# A minibinder against a DUF86 protein, swap by swap

The target was a DUF86 domain-containing protein from Cytophagales. Its site was largely helical, with a hydrophobic patch bordered by loops and charged side chains.

Target sequence: MYNTKNLSYICTMLECIEKIFIYSSNFDNVEDFIWANDQQNYNASWGLLLAIGEESKRLDIALKNEYPQIPWRNIAGMRNFLAHDYRGIDYDLVYEVINNNLPNLKEVLIEMVSKVDYDQSLLRDALDSPYYRHIQYLRNKLHD

Starting binder, 78 residues: MKLSPAQEAAAGWLLLAAGFKPNYDEKYDPDDDLKKILTDENLEYLDKVYKKDKPKTREEYIELFKEYYRERFRKRRR

This is the structural model for those sequences.
């Protein structure tokens, strides 16, 4: 079982993923997603991708090594590009990652929760907070 | 010849992390851009995630990524 601190990193990444899905899910194509609301949906999603990359660096290496199907090094490395080349980002590629790569990362992160040593009250308190409102499905890991 | 489903699940992350931005001009040849992206580290990773095939060369992965790119992106620009 991995250290309790990993729980907050996993939950933060999952919440970021769910928000990206919310911000991107009501569009039929990339152009509508990118330009909606003066790019508000895209800009929020871009910021959340940065957050995912940063948070992934905090996960225990041994835990990440159990899930080699996820390219953890590249996910962590994308923060460097995203932070320095906002104008150079390919919109189709961002949309592809959201629709076809984030779901796999989500599934792995949900499984990782079962590998972390945490008090049930810690997960319950997190899920009761406003910071994790979109990951309520993790309540199925509570033993009550 | 296509990337495996496991390799496709990673391909977007590899391209995004490298800042890949193809020119959508029909004359554009992405070979040099893909060579920079398909580092020895990334080749090793791609071979590892799909163990049913023997290891592939950088040139073979360049062609696989070009096919992945054509399938997913060029037809959307009309």
């Amino acid at each position: 079982m991995y250290n309790t601190k990993n729980l907050s990193y996993i939950c933060t990444m999952l919440e970021c993923i769910e928000k990206i899905f919310i911000y991107s899910s009501n569009f039929d194509n990339v152009e509508d997603f990118i330009w909606a609301n003066d790019q508000q949906n895209y800009n929020a999603s871009w910021g959340l991708l940065l957050a995912i990359g940063e948070e992934s660096k905090r996960l225990d290496i041994a835990l990440k090594n159990e899930y080699p199907q996820i390219p953890w090094r590249n996910i962590a490395g994308m923060r460097n590009f995203l932070a320095h080349d906002y104008r150079g980002i390919d919109y189709d590629l961002v949309y592809e990652v959201i629709n076809n790569n984030l779901p796999n990362l989500k599934e792995v992160l949900i499984e990782m929760v079962s590998k972390v040593d945490y008090d049930q009250s810690l997960l319950r308190d997190a899920l009761d907070s406003p910071y994790y409102r979109h990951i309520q499905y993790l309540r199925n890991k509570l033993h009550d | 010849m296509k990337l495996s489903p496991a390799q496709e699940a990673a391909a977007g992350w590899l391209l995004l992390a490298a800042g890949f931005k193809p020119n959508y001009d029909e004359k554009y040849d992405p070979d040099d851009d893909l060579k920079k992206i398909l580092t020895d580290e990334n080749l090793e990773y791609l071979d590892k995630v799909y163990k049913k095939d023997k290891p592939k060369t950088r040139e073979e992965y360049i062609e696989l990524f070009k096919e992945y790119y054509r399938e997913r992106f060029r037809k959307r620009r009309r």

All structures and binding outcomes here were computed, and none was measured. Each candidate was built from the working design, the best so far, and compared with it.

## Binder helix 1 and its partners

The first candidate swapped W to F at position 13 and Y to F at position 24. Next to the working design, it was predicted to bind far worse. Binder W13, in helix 1, had nestled among target P71, I75, M78, V97, N101, L102 and L105, while the loop residue Y24 hydrogen-bonded to target D92. The variant could not be placed reliably. Phenylalanine offers a smaller ring than tryptophan and lacks tyrosine's hydroxyl, so either swap could have been responsible.

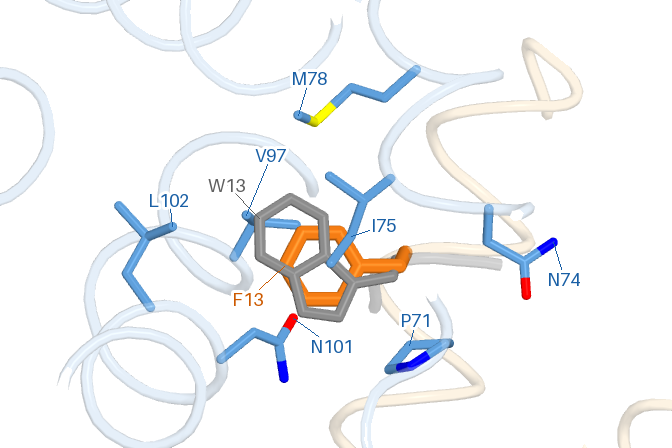
W to F at position 13 near target P71, I75, M78 and V97, with the old side chain gray, the new one orange and target residues blue. Here and below, any dashes link polar atoms that lie close in one sampled model; the text counts only contacts that most of the models share.

Next came A to K at position 10 with Y to H at position 24. In predicted binding, the working design held a large advantage. Binder A10 had rested against target P71, where a long, charged lysine might not fit, and the shorter histidine might not reach D92. With no dependable model of the complex, neither explanation could be singled out.

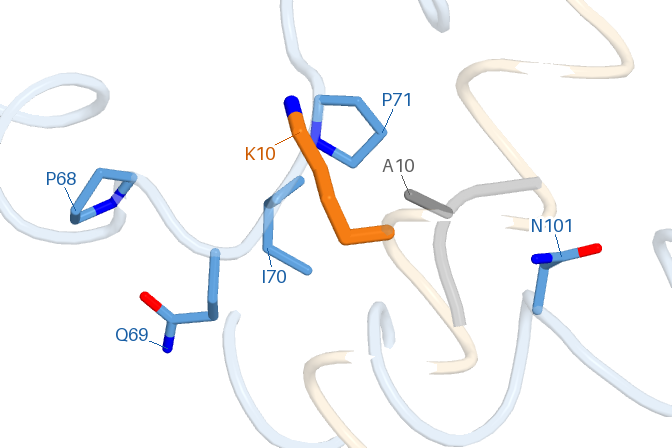
A to K at position 10, near target Q69, I70 and P71.

The effect of K to S at position 51 on predicted binding was about neutral. Neither side chain at this binder loop position kept a lasting contact with the target, which probably explains the indifference. The working design was retained.

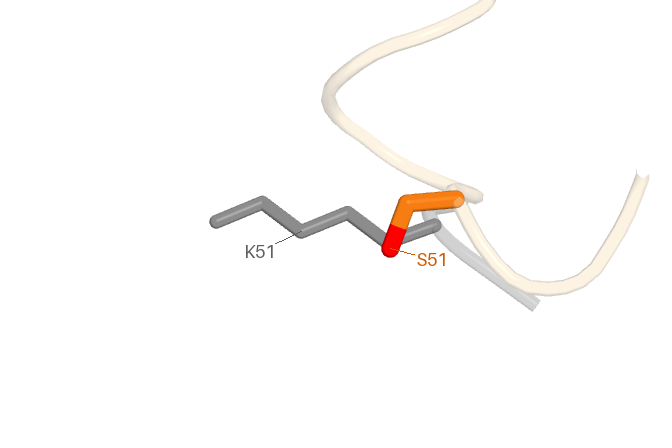
K to S at position 51, with no target residue close enough to draw.

Swapping L to S at position 14 was a strongly affinity-reducing change in the predictions. Binder L14, in helix 1, had lain against target P71 and N74, and the serine variant found no convincing placement. A small polar residue may have removed hydrophobic bulk that supported the helix or its seating on the target.

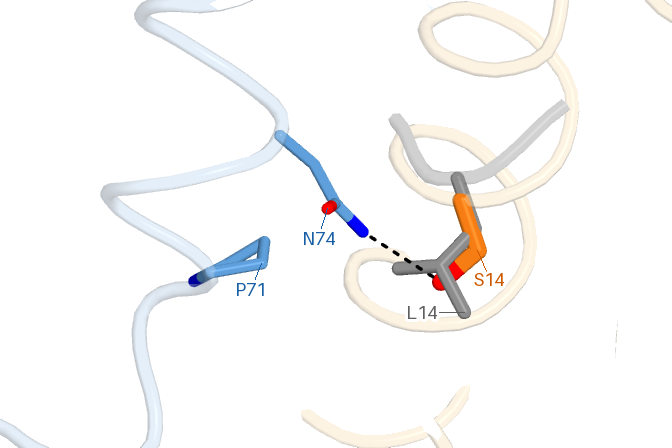
L to S at position 14, beside target P71 and N74.

The binder bearing L to I at position 15 and Y to F at position 68 was expected to stick far worse than the working design. Binder L15 had leaned on target L93, and Y68, in helix 4, had hydrogen-bonded to target E96. The variant's placement was uncertain. Isoleucine branches closer to the backbone and phenylalanine cannot make that hydrogen bond, but their effects were not separated.

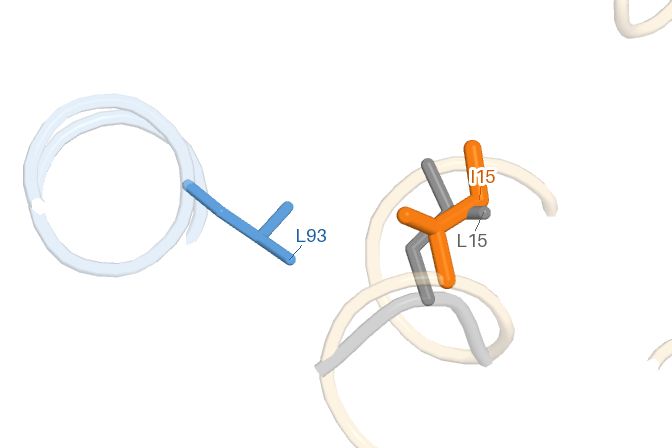
L to I at position 15 near target L93, with the variant laid onto the earlier design's pose.

## The rim of the interface

Next to the working design, a candidate with K to L at position 48 was predicted to bind about equally well. In binder helix 3, lysine had only grazed target P68, whereas leucine settled against it. Binder E8 gained a backbone hydrogen bond to target N101, A9 met target N104 and Y45 met target Q69, but Y45 lost its hydrogen bond to the P68 backbone. Gains and loss may have cancelled, and the swap was not kept.

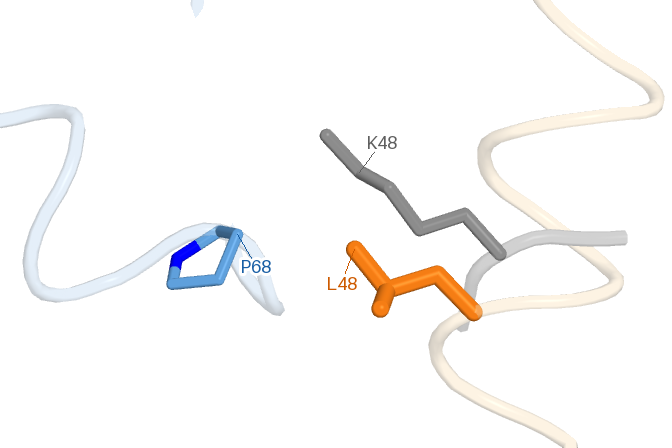
K to L at position 48, beside target P68.

For E to Q at position 41 with Y to H at position 68, the computed comparison heavily favored the working design. Binder E41, in helix 3, had formed a salt bridge with target R73, which neutral glutamine cannot reproduce. Histidine might also have fallen short of target E96. No trustworthy complex emerged, and either loss could have mattered.

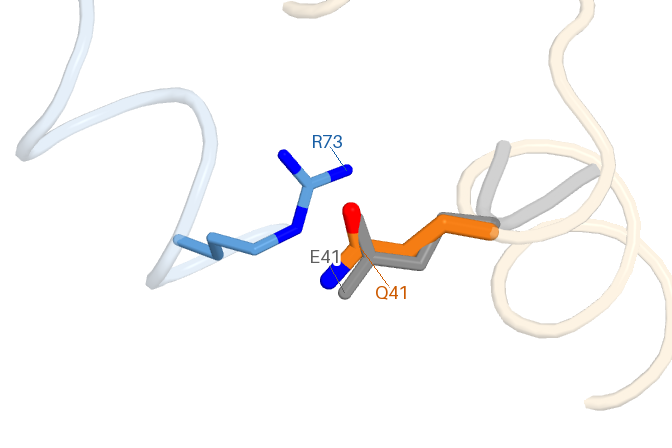
E to Q at position 41, beside target R73.

The predicted effect of F to R at position 73 was severely detrimental. Binder F73, in helix 4, had lain across target D92, L93 and E96, and the variant had no well-defined binding mode. Arginine might seem suited to two acidic neighbours, but the result suggested that a flat hydrophobic ring covering L93 was worth more than a complementary charge.

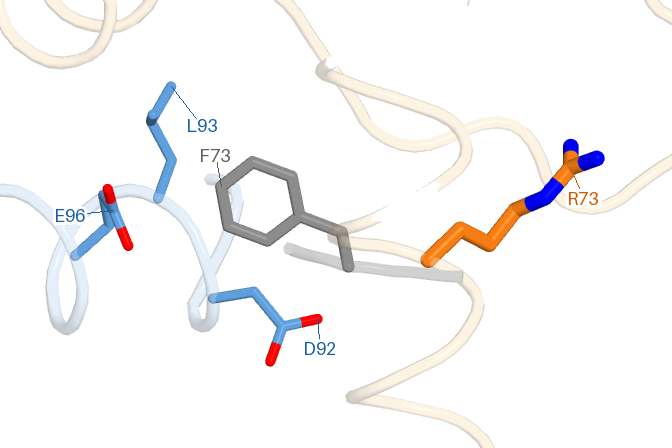
F to R at position 73, near target D92, L93 and E96.

## Around target P71

Swapping W to Y at position 13 was modelled as an affinity-reducing change. Binder W13 had spanned the patch from target P71 to L105, and tyrosine gave no reliable placement. Together with the earlier phenylalanine candidate, this suggested that the patch needed tryptophan's broad double ring, and that aromatic character alone was insufficient.

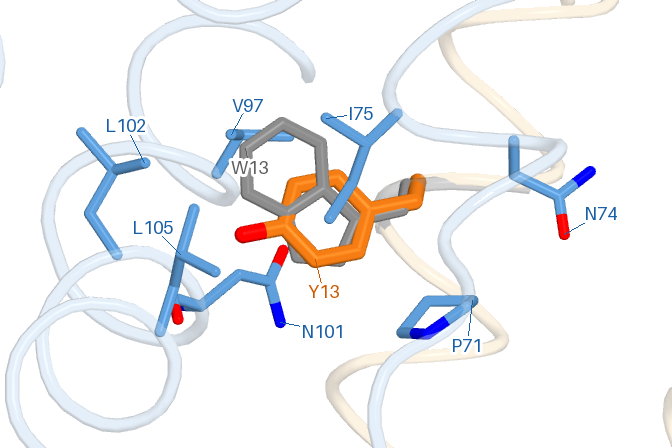
W to Y at position 13, among target P71, I75, V97 and L105.

The binder bearing V to I at position 49 was predicted to stick better than the working design, and replaced it. Both side chains, in helix 3, only brushed target P68 and Q69. Elsewhere, binder K21 came against target D90, while Y45 lost contact with target I70. These shifts did not clearly explain the gain, although the extra carbon may have improved the binder's own packing.

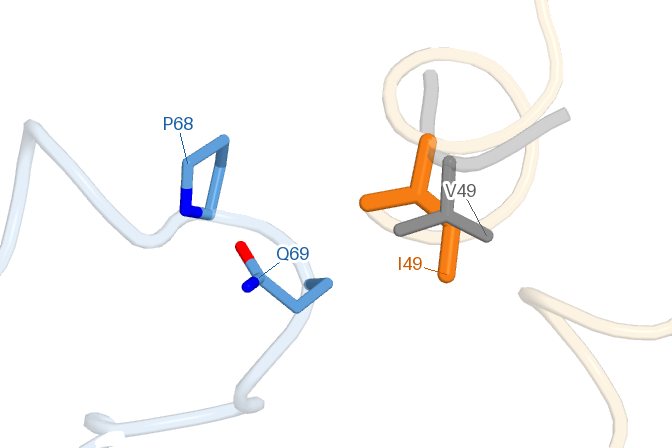
V to I at position 49, near target P68 and Q69.

Next to this new working design, the candidate with L to I at position 14 was predicted to bind better, and it too was carried forward. Leucine had pressed against target P71 and N74, while isoleucine merely skimmed N74, so added contact was not the explanation. Given serine's result, the position seemed to need hydrophobic bulk, perhaps for the binder's own structure, more than it needed to touch P71.

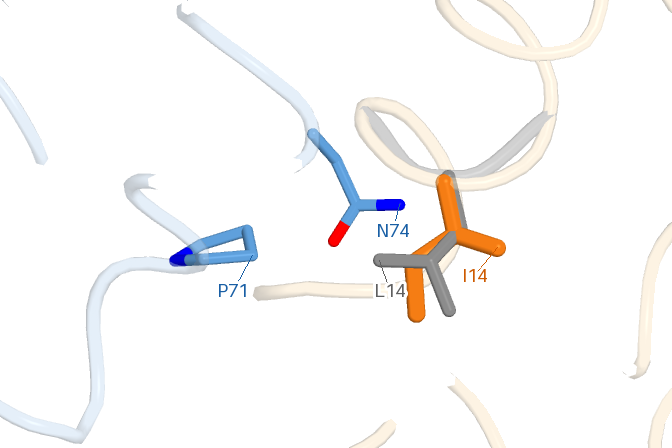
L to I at position 14, near target P71 and N74.

With Y to M at position 45, the predicted advantage lay with the working design by a wide margin. Binder Y45, in helix 3, had hydrogen-bonded to the backbone of target P68 and Q69 and rested on P71. The variant could not be positioned with any certainty. Methionine has neither a hydroxyl nor a ring, so it probably gave up both kinds of interaction.

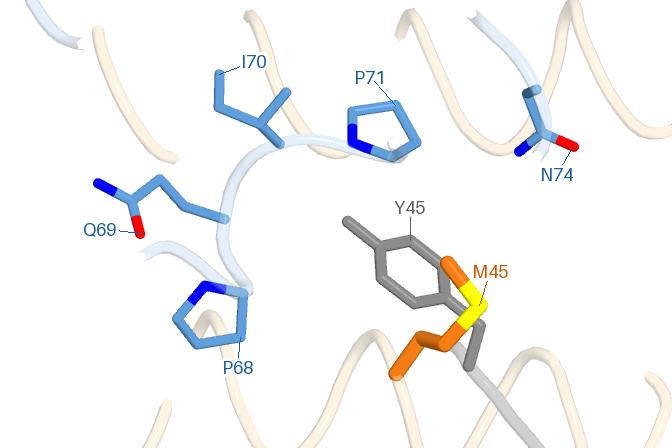
Y to M at position 45, beside target P68, Q69 and P71.

## From target E96 and N101 across to the P68 loop

The computed effect of G to W at position 12 with Y to R at position 24 was highly detrimental. Binder G12, in helix 1, had sat just within reach of target L93, V97 and N101, and Y24 by then had only a faint contact with target D92. No credible complex was obtained. Tryptophan may have crowded a spot where the helix ran close to the target, but arginine's share of the loss was unknown.

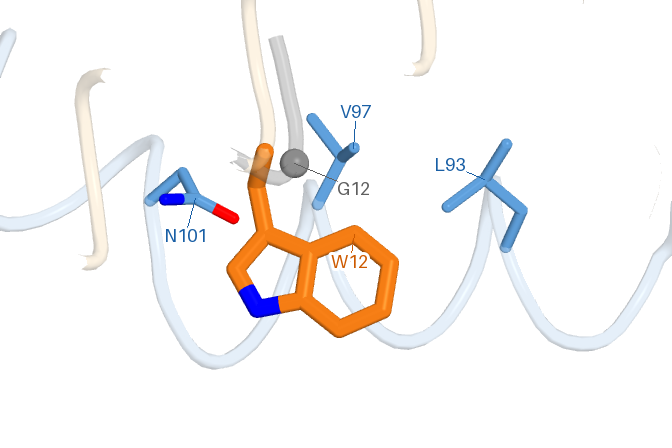
G to W at position 12, near target L93, V97 and N101.

Swapping Y to N at position 68 and R to N at position 72 was, by prediction, an affinity-reducing change. Binder Y68 had hydrogen-bonded to target E96, and R72 had formed a salt bridge with it. Afterwards, N68 made no persistent contact, N72 hardly reached E96, and binder F73 lost contact with target D92. The short, neutral asparagines seemed unable to hold helix 4 against this acidic edge, though neither was tested alone.

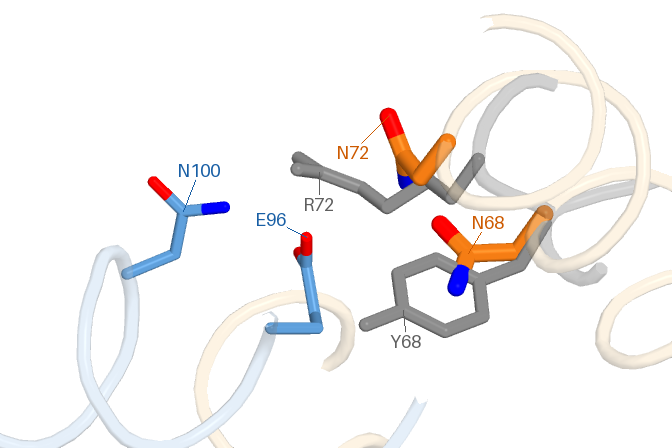
Y to N at position 68 and R to N at position 72, near target E96 and N100.

The binder bearing A to G at position 9 was expected to stick about as well as the working design. Both residues, in helix 1, made a backbone hydrogen bond to target N101, so the methyl group appeared dispensable. The working design stayed unchanged.

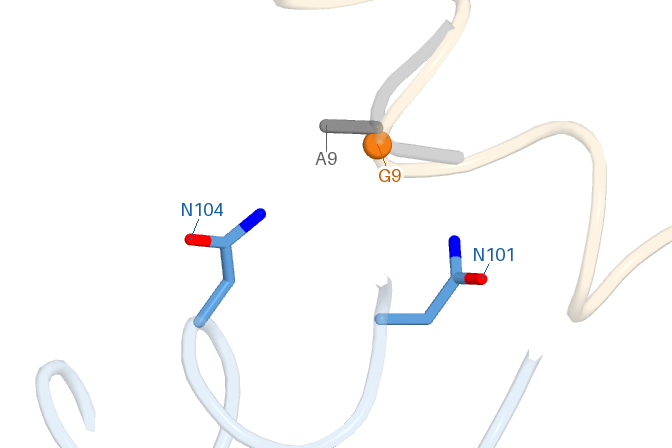
A to G at position 9, near target N101 and N104.

Another candidate combined A to G at position 9 with I to V at position 37. Next to the working design, it was predicted to bind better, and both swaps were kept. Binder G9 preserved the bond to target N101, and position 37, in helix 2, had no stable target contact before or after. Binder Y24 regained its hydrogen bond to target D92. Since glycine alone had been neutral, the gain probably arose indirectly from valine or from the combination.

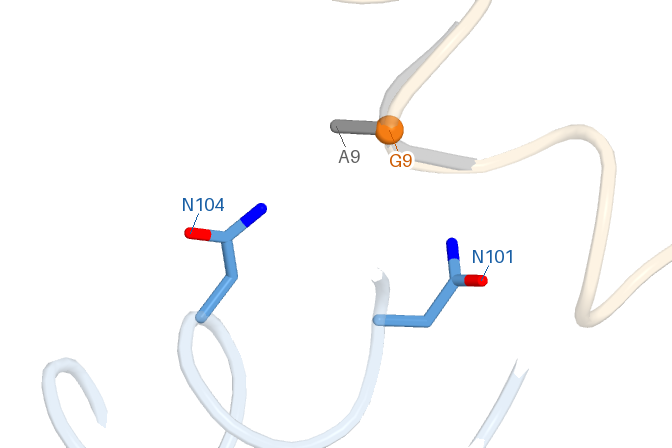
A to G at position 9 in the paired candidate, near target N101 and N104.

Y to M at position 45 was then tried on the updated working design, which held a large advantage in predicted binding. Binder Y45 had still been bonded to the backbone of target P68 and Q69 and seated on P71, and methionine again left the placement unresolved. The repeat strengthened the inference that tyrosine anchored this loop.

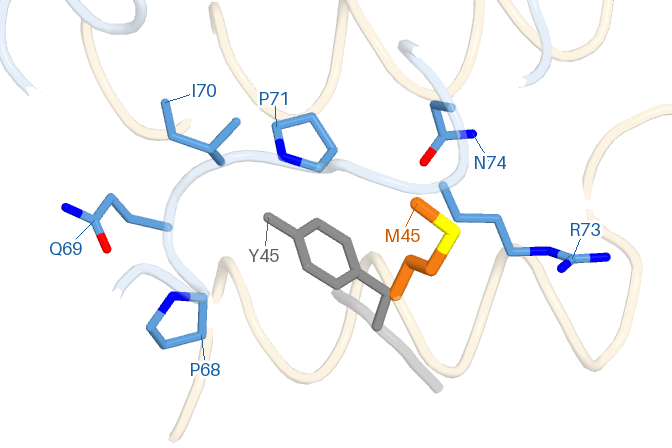
Y to M at position 45 near target P68, Q69 and P71, with the variant laid onto the earlier design's pose.

## What this target wants from a binder

The best design carried A to G at position 9, L to I at position 14, I to V at position 37 and V to I at position 49. It was predicted to bind far better than the start, with a confidently modelled interface.

Final sequence: MKLSPAQEGAAGWILLAAGFKPNYDEKYDPDDDLKKVLTDENLEYLDKIYKKDKPKTREEYIELFKEYYRERFRKRRR

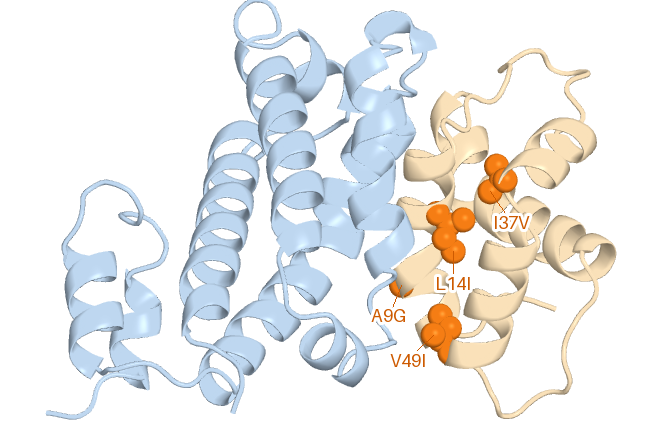
The whole final complex, with the target pale blue, the binder pale orange and side chains that differ from the start as orange spheres.

The predictions favored three binder aromatics: W13 in the target's hydrophobic patch, Y45 against the P68 to P71 loop, and F73 over L93. Position 14 favored a hydrophobic side chain, with isoleucine the best of those tried.

Around that core, the favored design paired binder E41 with target R73, binder Y68, R72 and R76 with target E96, and binder Y24 with target D90 and D92. It also kept small residues at positions 10 and 12 and leucine at 15. Support for these choices was weaker, because they were changed only in pairs or not at all.

The predictions argued against a smaller ring at binder position 13, serine at 14, methionine at 45 and arginine at 73. They favored keeping those anchors and making conservative swaps beside or behind the interface.